Designing an antibody Fv against a bacterial HTH domain protein

The target is a helix-turn-helix (HTH) domain protein from the Terrabacteria group, and the sequence may represent one domain of it.

Target sequence: MNVGLNKTEKKVIELLIENPSMTSIELSEKIGVTKRTIERAFKSLQEKEMIERIGSKRDVNWIVAR

Starting Fv: VH: QVQLQQSGPELVRPGVSVKISCKGSGYTFTYHSMHWVKQSHAKSLEWIGVFIIRQDRANYNQKFKGRATMTVDKSSSTAYMELARLTSEDSAIYYCARVVLGGSGGTGLGYWGQGTSVTVSS VL: DIVLTQSPASLAVSLGQRATISCRASESLYADGENYLNWFQQKPGQPPKLLISAASYLASGVPARFIGSGSGTDFSLNIHPVEEDDTAMYFCQQDLELPYTFGGGTKLEIK

Structure prediction before any mutation:
């Protein structure tokens, strides 16, 4: 299911594999895009079967299905 | 097809433990988490916890922490939930469940085992 | 823990009409562009069946007459038109914060 991922989505996946607890703010800073762009990527990746969210706003764990 | 097959019904005495199994098939077991849910006779649903299989980590509902133990056997694609020091309040149906990943529906607990009935009798 | 309050506890709806079930959360379920609220249907002797995820996303194989809506703390499930097969218990569930929690359920009957 790597087919159909845009550049931001691929970077989000790579970073979440390394650190499943990254927030949208941390990802936006690391990737160099807006927080809103990261939020859209989270939504898209969940719709595309790539990630599962477990936890809370402050203690999130993103499970990457690969 | 994704399937979650649970162990059969349990009739036990108060004070003992029960260990329920949930065998996953039709998918790559280690790519996912496994959730456990209790349903009491009043249709009341309670989330027990989740085991994150790739990370070998459990997150428990505090209500069950110290009594519930979730484990997995990766080689048999089987998850376990053990509940200790049972009382009559633990009589319930226990489900394993997995998130559906994919499609246009987002993510939610879309795959469920058939349920394991636990009856605690004195 | 986030408390989910469903209303009504039960309702009877005529075949072909609209059923509306409400779910109110004790705190916002909105984070990172999503509302973390799911809906389940459960018939006797069966596990819960996922109908709706993320407030409004229809699960695979679920008829389009099930419509989830709402944001933040106020959510609803609409069923229109209701069919005889819709007689069941309905639960909302949040997956924003651990521990995940369920509403108390709504019994729907088709009269």
């Amino acid at each position: 299911m790597n087919v159909g991922l845009n550049k931001t989505e691929k970077k989000v996946i790579e970073l979440l594999i390394e650190n499943p607890s990254m927030t949208s703010i941390e990802l936006s800073e690391k990737i160099g895009v807006t927080k809103r762009t990261i939020e859209r990527a989270f939504k898209s990746l969940q719709e595309k079967e790539m990630i599962e969210r477990i936890g809370s706003k402050r203690d999130v764990n993103w499970i990457v299905a690969r | 097809q994704v399937q979650l097959q649970q162990s059969g019904p349990e009739l036990v005495r108060p004070g003992v433990s029960v260990k329920i199994s949930c065998k996953g098939s039709g998918y790559t077991f280690t790519y996912h988490s496994m959730h456990w849910v209790k349903q009491s006779h009043a249709k009341s649903l309670e989330w027990i916890g989740v085991f994150i299989i790739r990370q070998d980590r459990a997150n428990y509902n505090q209500k069950f922490k110290g009594r519930a133990t979730m484990t997995v056997d990766k080689s048999s694609s089987t998850a376990y939930m053990e509940l200790a020091r049972l009382t009559s309040e633990d009589s319930a149906i226990y489900y394993c469940a997995r998130v559906v990943l994919g499609g246009s529906g987002g993510t939610g607990l879309g795959y469920w085992g058939q349920g394991t009935s636990v009856t605690v009798s004195s | 823990d986030i408390v989910l309050t469903q209303s009504p506890a039960s309702l009877a709806v005529s075949l072909g009409q609209r059923a509306t079930i409400s779910c109110r959360a004790s705190e916002s379920l909105y984070a990172d562009g999503e509302n973390y609220l799911n809906w389940f249907q459960q018939k006797p002797g069966q596990p819960p069946k996922l109908l709706i995820s993320a407030a409004s996303y229809l699960a695979s194989g679920v008829p389009a007459r099930f419509i989830g809506s709402g944001s933040g703390t106020d959510f609803s499930l609409n069923i229109h038109p209701v069919e005889e097969d819709d007689t069941a218990m309905y639960f909302c569930q949040q997956d924003l914060e651990l521990p995940y929690t369920f509403g108390g359920g709504t019994k729907l009957e088709i009269k």

The site spans a helical face bearing Lys43, Gln46 and Glu47, a turn at Glu49, and strands that include Glu52, Arg53, Ile54 and Ile63. Antibody residues carry H: or L: for the heavy or light chain, target residues have no prefix, and numbering is sequential along each chain. All structures and outcomes are computed, and none has been confirmed by experiment. Each step alters the template, meaning the best design so far, and is compared with it.

1. The first step introduces H:V99P + L:E97D, and predicted affinity holds steady. In CDR-H3, proline rests against Glu52 as valine does. In CDR-L3, the shorter aspartate keeps the contact with Ser56 and adds a hydrogen bond to the Lys57 backbone, while H:Leu101 gains a backbone bond to Glu49. These additions bring no clear benefit, and the template stays.

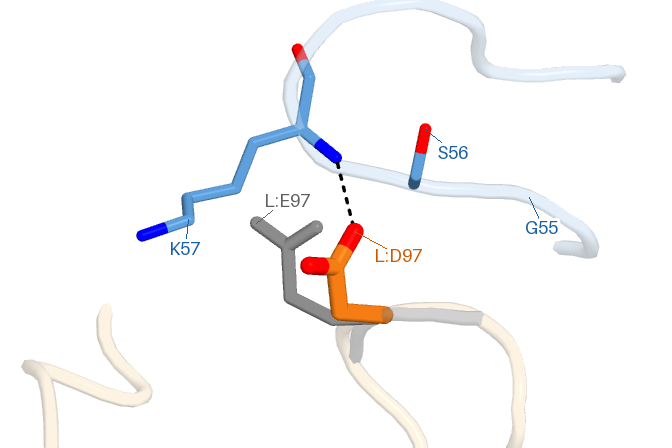
L:E97D beside Gly55, Ser56 and Lys57, with the old side chain gray, the new one orange and target residues blue. Here and below, any dashes link polar atoms that lie close in one sampled model; the discussion ignores those that don't recur across predictions.

2. With L:E97D alone, modelled binding moves neither up nor down. Aspartate lies against Ser56 just as glutamate does, this time without the Lys57 bond. Either acid seems to serve here, and glutamate is retained.

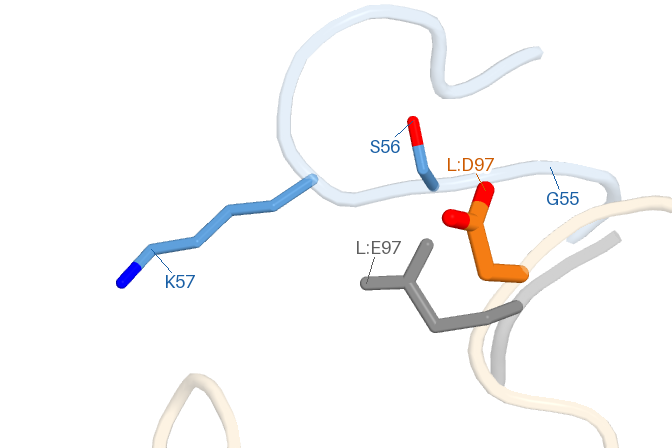
L:E97D with target residues Gly55, Ser56 and Lys57.

3. The binder with L:E34K is predicted to be comparable to the template. This CDR-L1 residue trades contact with Lys43 for a hydrogen bond to Gln46, and H:Gln55 loses its bond to Asn61. Tolerance of a charge reversal suggests that the negative charge contributes little here. The change is not kept.

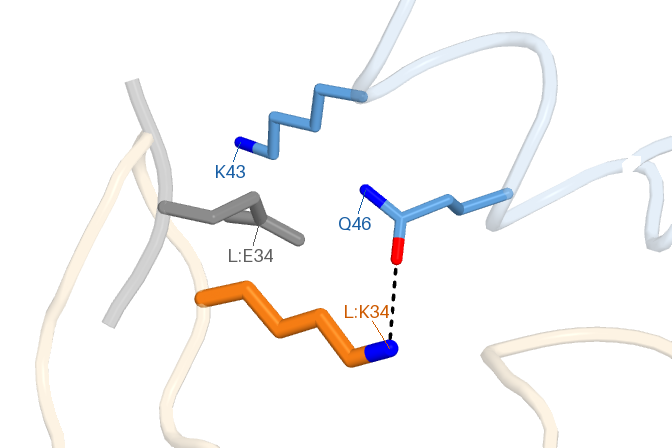
L:E34K near Lys43 and Gln46.

4. Next comes L:Y36D, and binding drops sharply, per the model. The CDR-L1 tyrosine lies against Arg53, whereas the aspartate variant cannot be placed reliably on the target. An acid might seem a natural partner for arginine, but the ring probably offers reach and a broad surface that aspartate cannot replace.

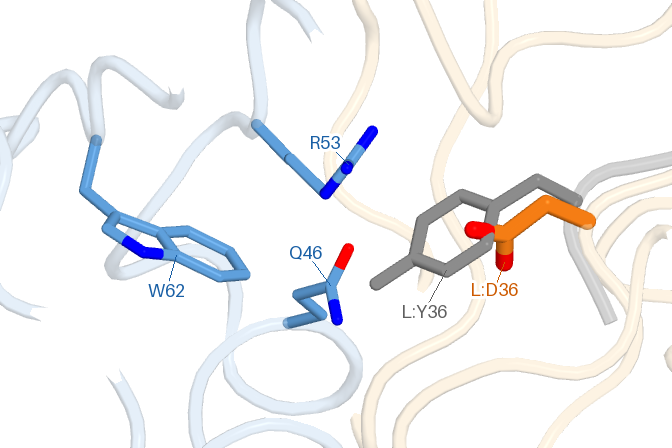
L:Y36D laid onto the template's pose, with Gln46, Arg53 and Trp62.

5. The L:L96E variant's predicted affinity stays about level. This CDR-L3 position keeps its backbone bond to Arg53 and swaps contact with Lys57 for a salt bridge to Arg53. Salt bridges also appear from L:Asp32 to Arg53 and from L:Glu34 to Lys43. The cost of taking charges out of water may offset these pairings, and leucine stays.

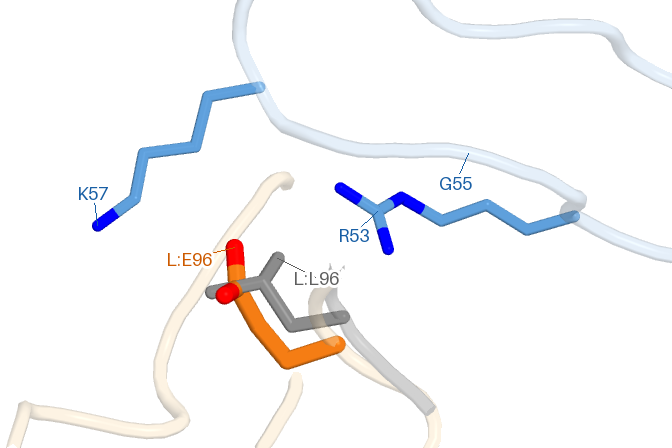
L:L96E among Arg53, Gly55 and Lys57.

6. The binder is modified through H:S33Y, and its computed affinity falls steeply. The small CDR-H1 serine hydrogen-bonds to Glu52, but with tyrosine no dependable binding arrangement emerges. The ring is probably too large for the space beside the target's strands.

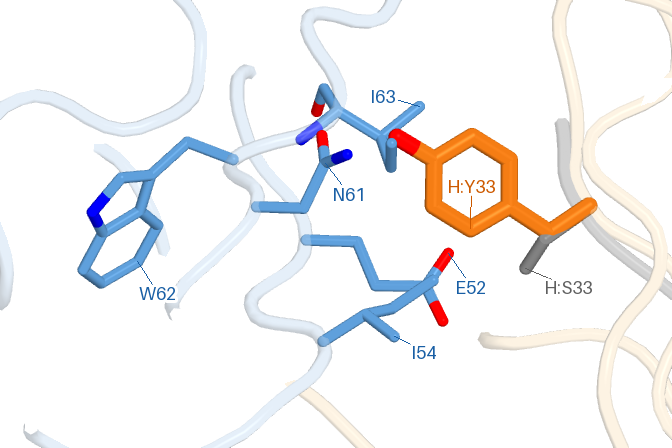
H:S33Y overlaid on the template's pose, with Glu52, Ile54, Asn61, Trp62 and Ile63.

7. After H:V50F + H:G103Y, modelled binding moves far downward. In the template, H:Val50 of CDR-H2 touches Ile54, and H:Gly103 of CDR-H3 bonds to Glu49 through its backbone. The variant's placement is uncertain. Either ring could crowd the interface, and the pair does not reveal which is responsible.

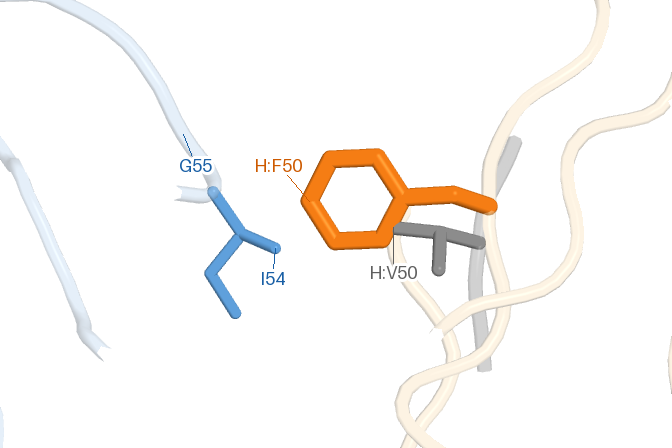
H:V50F next to Ile54 and Gly55.

8. The binder with H:V99G is predicted to be stronger and becomes the template. Valine sits against Glu52, which glycine only grazes, and the bonds from H:Ser33 and H:His35 to Glu52 disappear. In exchange, H:Leu101 reaches Ile63, H:Arg57 forms a salt bridge with Asp59, and L:Glu97 bonds to Ser56. Glycine may let CDR-H3 settle differently, a freedom that neither valine nor the proline of step 1 offers.

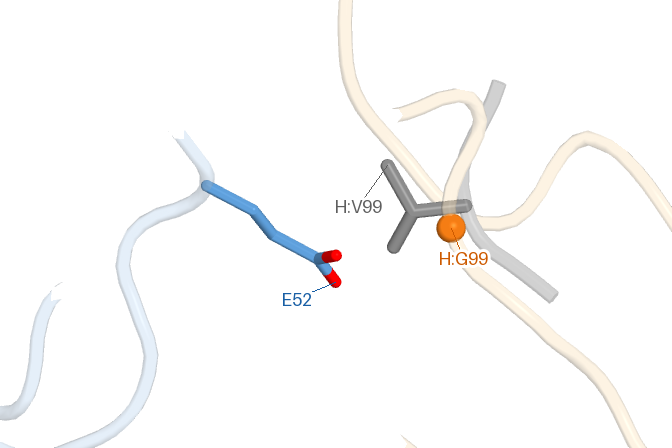
H:V99G beside Glu52.

9. This step tries L:L98F, and binding rises, per the model. Phenylalanine preserves leucine's contact with Gly55 and its backbone bond to Ser56, and also extends to Ile54. Covering that hydrophobic side chain plausibly outweighs the lost contact between L:Glu34 and Lys43. The change is carried forward.

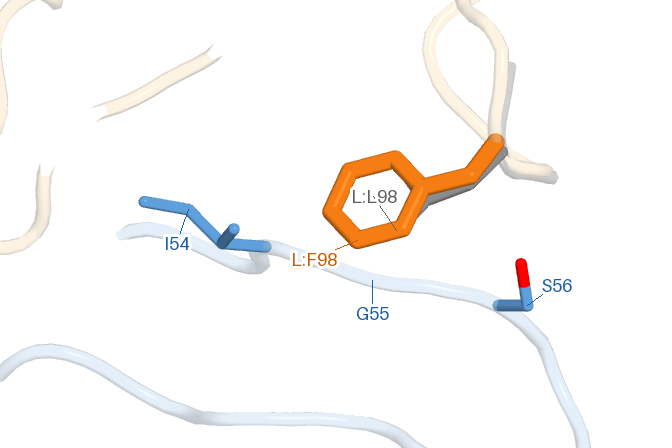
L:L98F with Ile54, Gly55 and Ser56.

10. At the same position, L:F98D sinks predicted affinity below the template's. Aspartate still meets Gly55 and Ser56, even adding a backbone bond to Gly55, but it gives up Ile54. Backbone bonds from H:Ser104 to Glu49 and from L:Asp95 to Arg53 also go. Together with step 9, this points to a preference for a large nonpolar side chain, so phenylalanine remains.

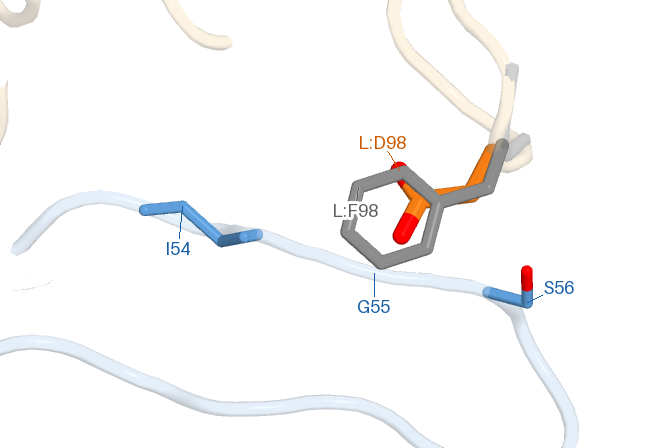
L:F98D with Ile54, Gly55 and Ser56.

11. With L:Y100H, computed affinity falls a long way. The CDR-L3 tyrosine hydrogen-bonds to the Gly55 backbone, while histidine finds no lasting partner on the target. The neighbouring L:Glu97 and L:Phe98 both lose their bonds to Ser56. Tyrosine's length and hydroxyl appear to hold this loop against the target's main chain.

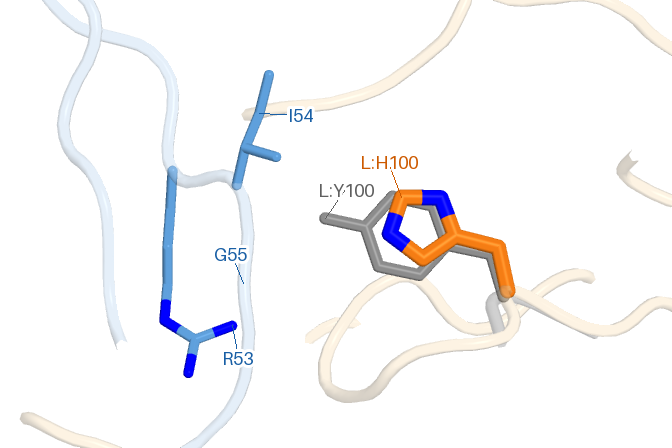
L:Y100H near Arg53, Ile54 and Gly55.

12. Following H:G99R + L:Y100W, modelled binding moves sharply down, and the complex has no trustworthy arrangement. Arginine puts a long side chain where glycine hardly meets Glu52, and tryptophan lacks the hydroxyl suited to bonding with Gly55. Steps 8 and 11 make both changes suspect, but their effects cannot be separated.

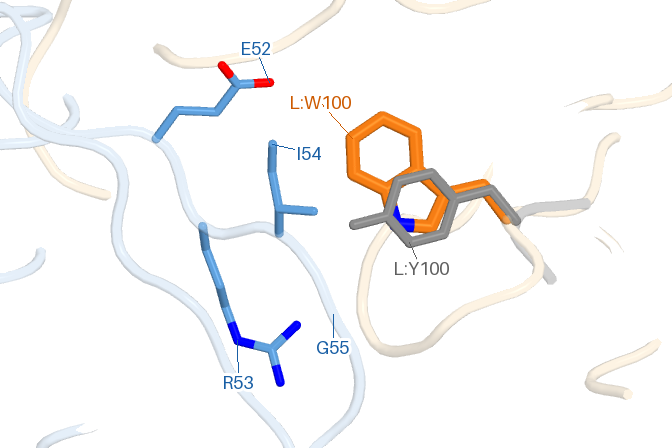
L:Y100W superposed on the template's pose, with Glu52, Arg53, Ile54 and Gly55.

13. The binder with H:R57H is predicted to match the template. By now this CDR-H2 arginine only brushes Asn61, and histidine makes no persistent contact. The position seems peripheral, and arginine is left in place.

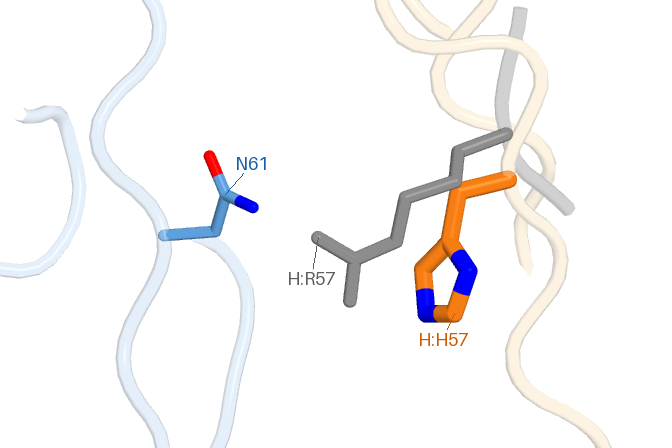
H:R57H near Asn61.

14. Introducing L:A31F raises binding, per the model. Both alanine and phenylalanine touch Lys57 from CDR-L1, but a ring can cover more of lysine's hydrocarbon stem. Next door, L:Asp32 gains a salt bridge with Lys35. Either effect may contribute, and this variant becomes the template.

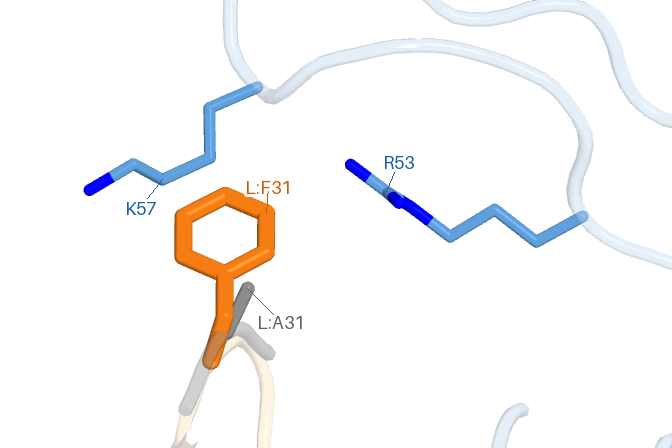
L:A31F with Arg53 and Lys57.

15. The predicted affinity of H:L101Y + H:G102W sinks far below the template's. H:Leu101 nestles among Met50, Ile51, Glu52, Ile63 and Ala65, while H:Gly102 bonds backbone to backbone with Glu49. With both enlarged, the model finds no convincing placement. This stretch of CDR-H3 probably fits too closely for the added bulk, though neither change can be blamed alone.

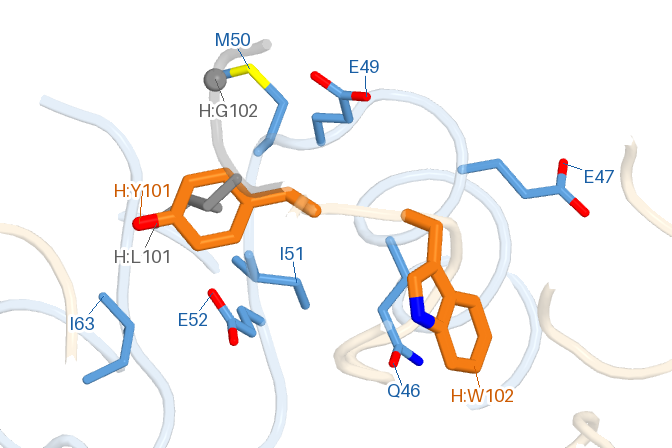
H:L101Y + H:G102W laid onto the template's pose, with Gln46, Glu47, Glu49, Met50, Ile51, Glu52 and Ile63.

16. The binder receives H:Q55D + L:E34V, and its computed affinity rises. In CDR-H2, glutamine's hydrogen bond to Asn61 gives way to a faint contact from aspartate. The adjacent H:Arg54 is no longer close to the like-charged Arg66, and it now touches Pro20 and bonds to the Trp62 backbone. In CDR-L1, valine replaces a salt bridge to Lys43 with nonpolar contact. The repositioned arginine may explain the gain, but neither change is tested alone. Both enter the template.

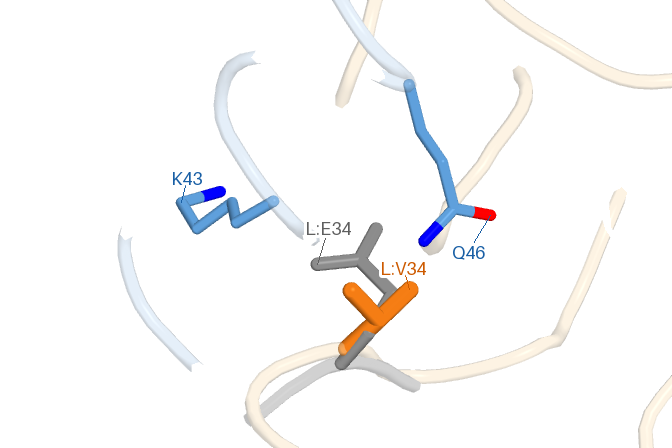
L:E34V beside Lys43 and Gln46.

17. After H:G102F, modelled binding moves steeply downward. Phenylalanine reaches Ala65 and Arg66, and H:Leu101 gains contact with Glu49. However, position 102 now bonds to Glu49 without glycine's backbone-to-backbone pairing, and H:Gly106 loses its bond to Glu49. The added surface apparently comes at the expense of the loop's shape.

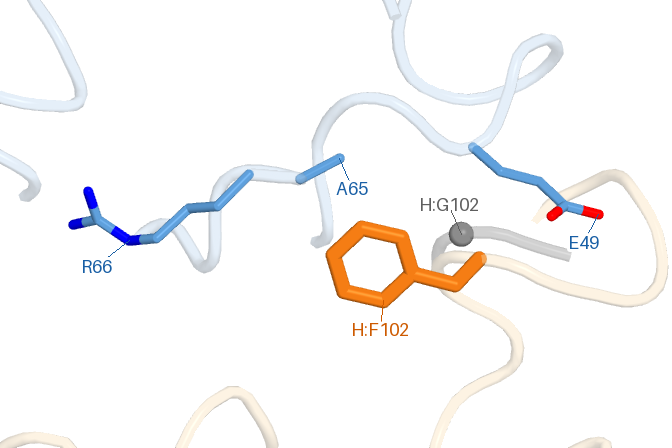
H:G102F with Glu49, Ala65 and Arg66.

18. The binder with H:G102H is predicted to be weaker than the template. Histidine preserves the backbone-to-backbone bond with Glu49, so the contacts do not explain the loss. Since both histidine and phenylalanine fare worse, the loop may need a backbone shape that glycine adopts most easily.

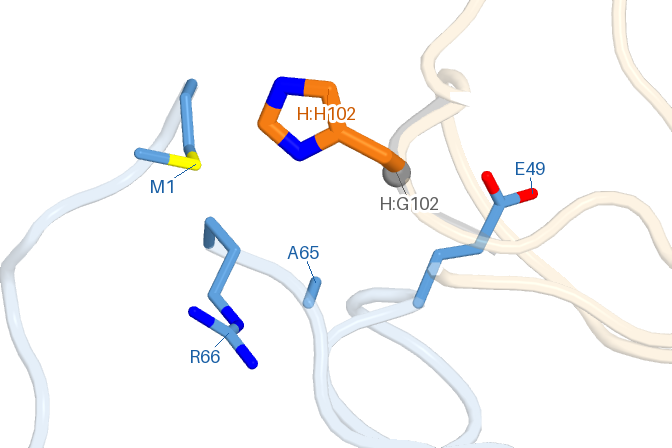
H:G102H with Met1, Glu49, Ala65 and Arg66.

The best design is the template from step 16, carrying H:Q55D + H:V99G + L:A31F + L:E34V + L:L98F. It is predicted to bind far better than the starting Fv, and its interface is modelled with confidence.

Final Fv: VH: QVQLQQSGPELVRPGVSVKISCKGSGYTFTYHSMHWVKQSHAKSLEWIGVFIIRDDRANYNQKFKGRATMTVDKSSSTAYMELARLTSEDSAIYYCARGVLGGSGGTGLGYWGQGTSVTVSS VL: DIVLTQSPASLAVSLGQRATISCRASESLYFDGVNYLNWFQQKPGQPPKLLISAASYLASGVPARFIGSGSGTDFSLNIHPVEEDDTAMYFCQQDLEFPYTFGGGTKLEIK

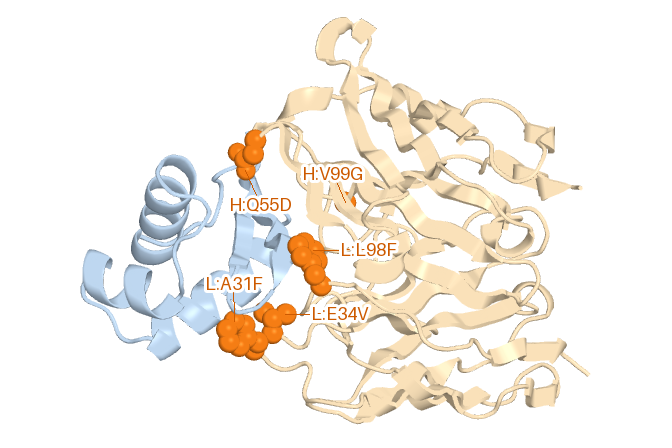
The whole final complex, with the target pale blue, the binder pale orange and side chains that differ from the start as orange spheres.

Against this target, the predictions favor a flexible, glycine-rich CDR-H3, with glycine at H:99 and H:102. The backbone from H:Gly102 to H:Gly106 grips Glu49, while H:Leu101 fills the largely nonpolar patch around Ile51 and Ile63. In the light chain, they favor aromatic side chains: L:Phe98 over Ile54, L:Phe31 against Lys57, L:Tyr36 against Arg53 and Gln46, and L:Tyr100 bonding to the Gly55 backbone. H:Asp55 and L:Val34 are supported only as a pair.

The predictions argue against rings at H:33 and H:102, aspartate at L:36 or L:98, and histidine at L:100. Bulkier residues at H:50, H:99, H:101 and H:103 are suspect, though they appear only in combinations. The changes tried at H:57, L:96 and L:97 make little difference, and extra salt bridges do not by themselves improve predicted binding.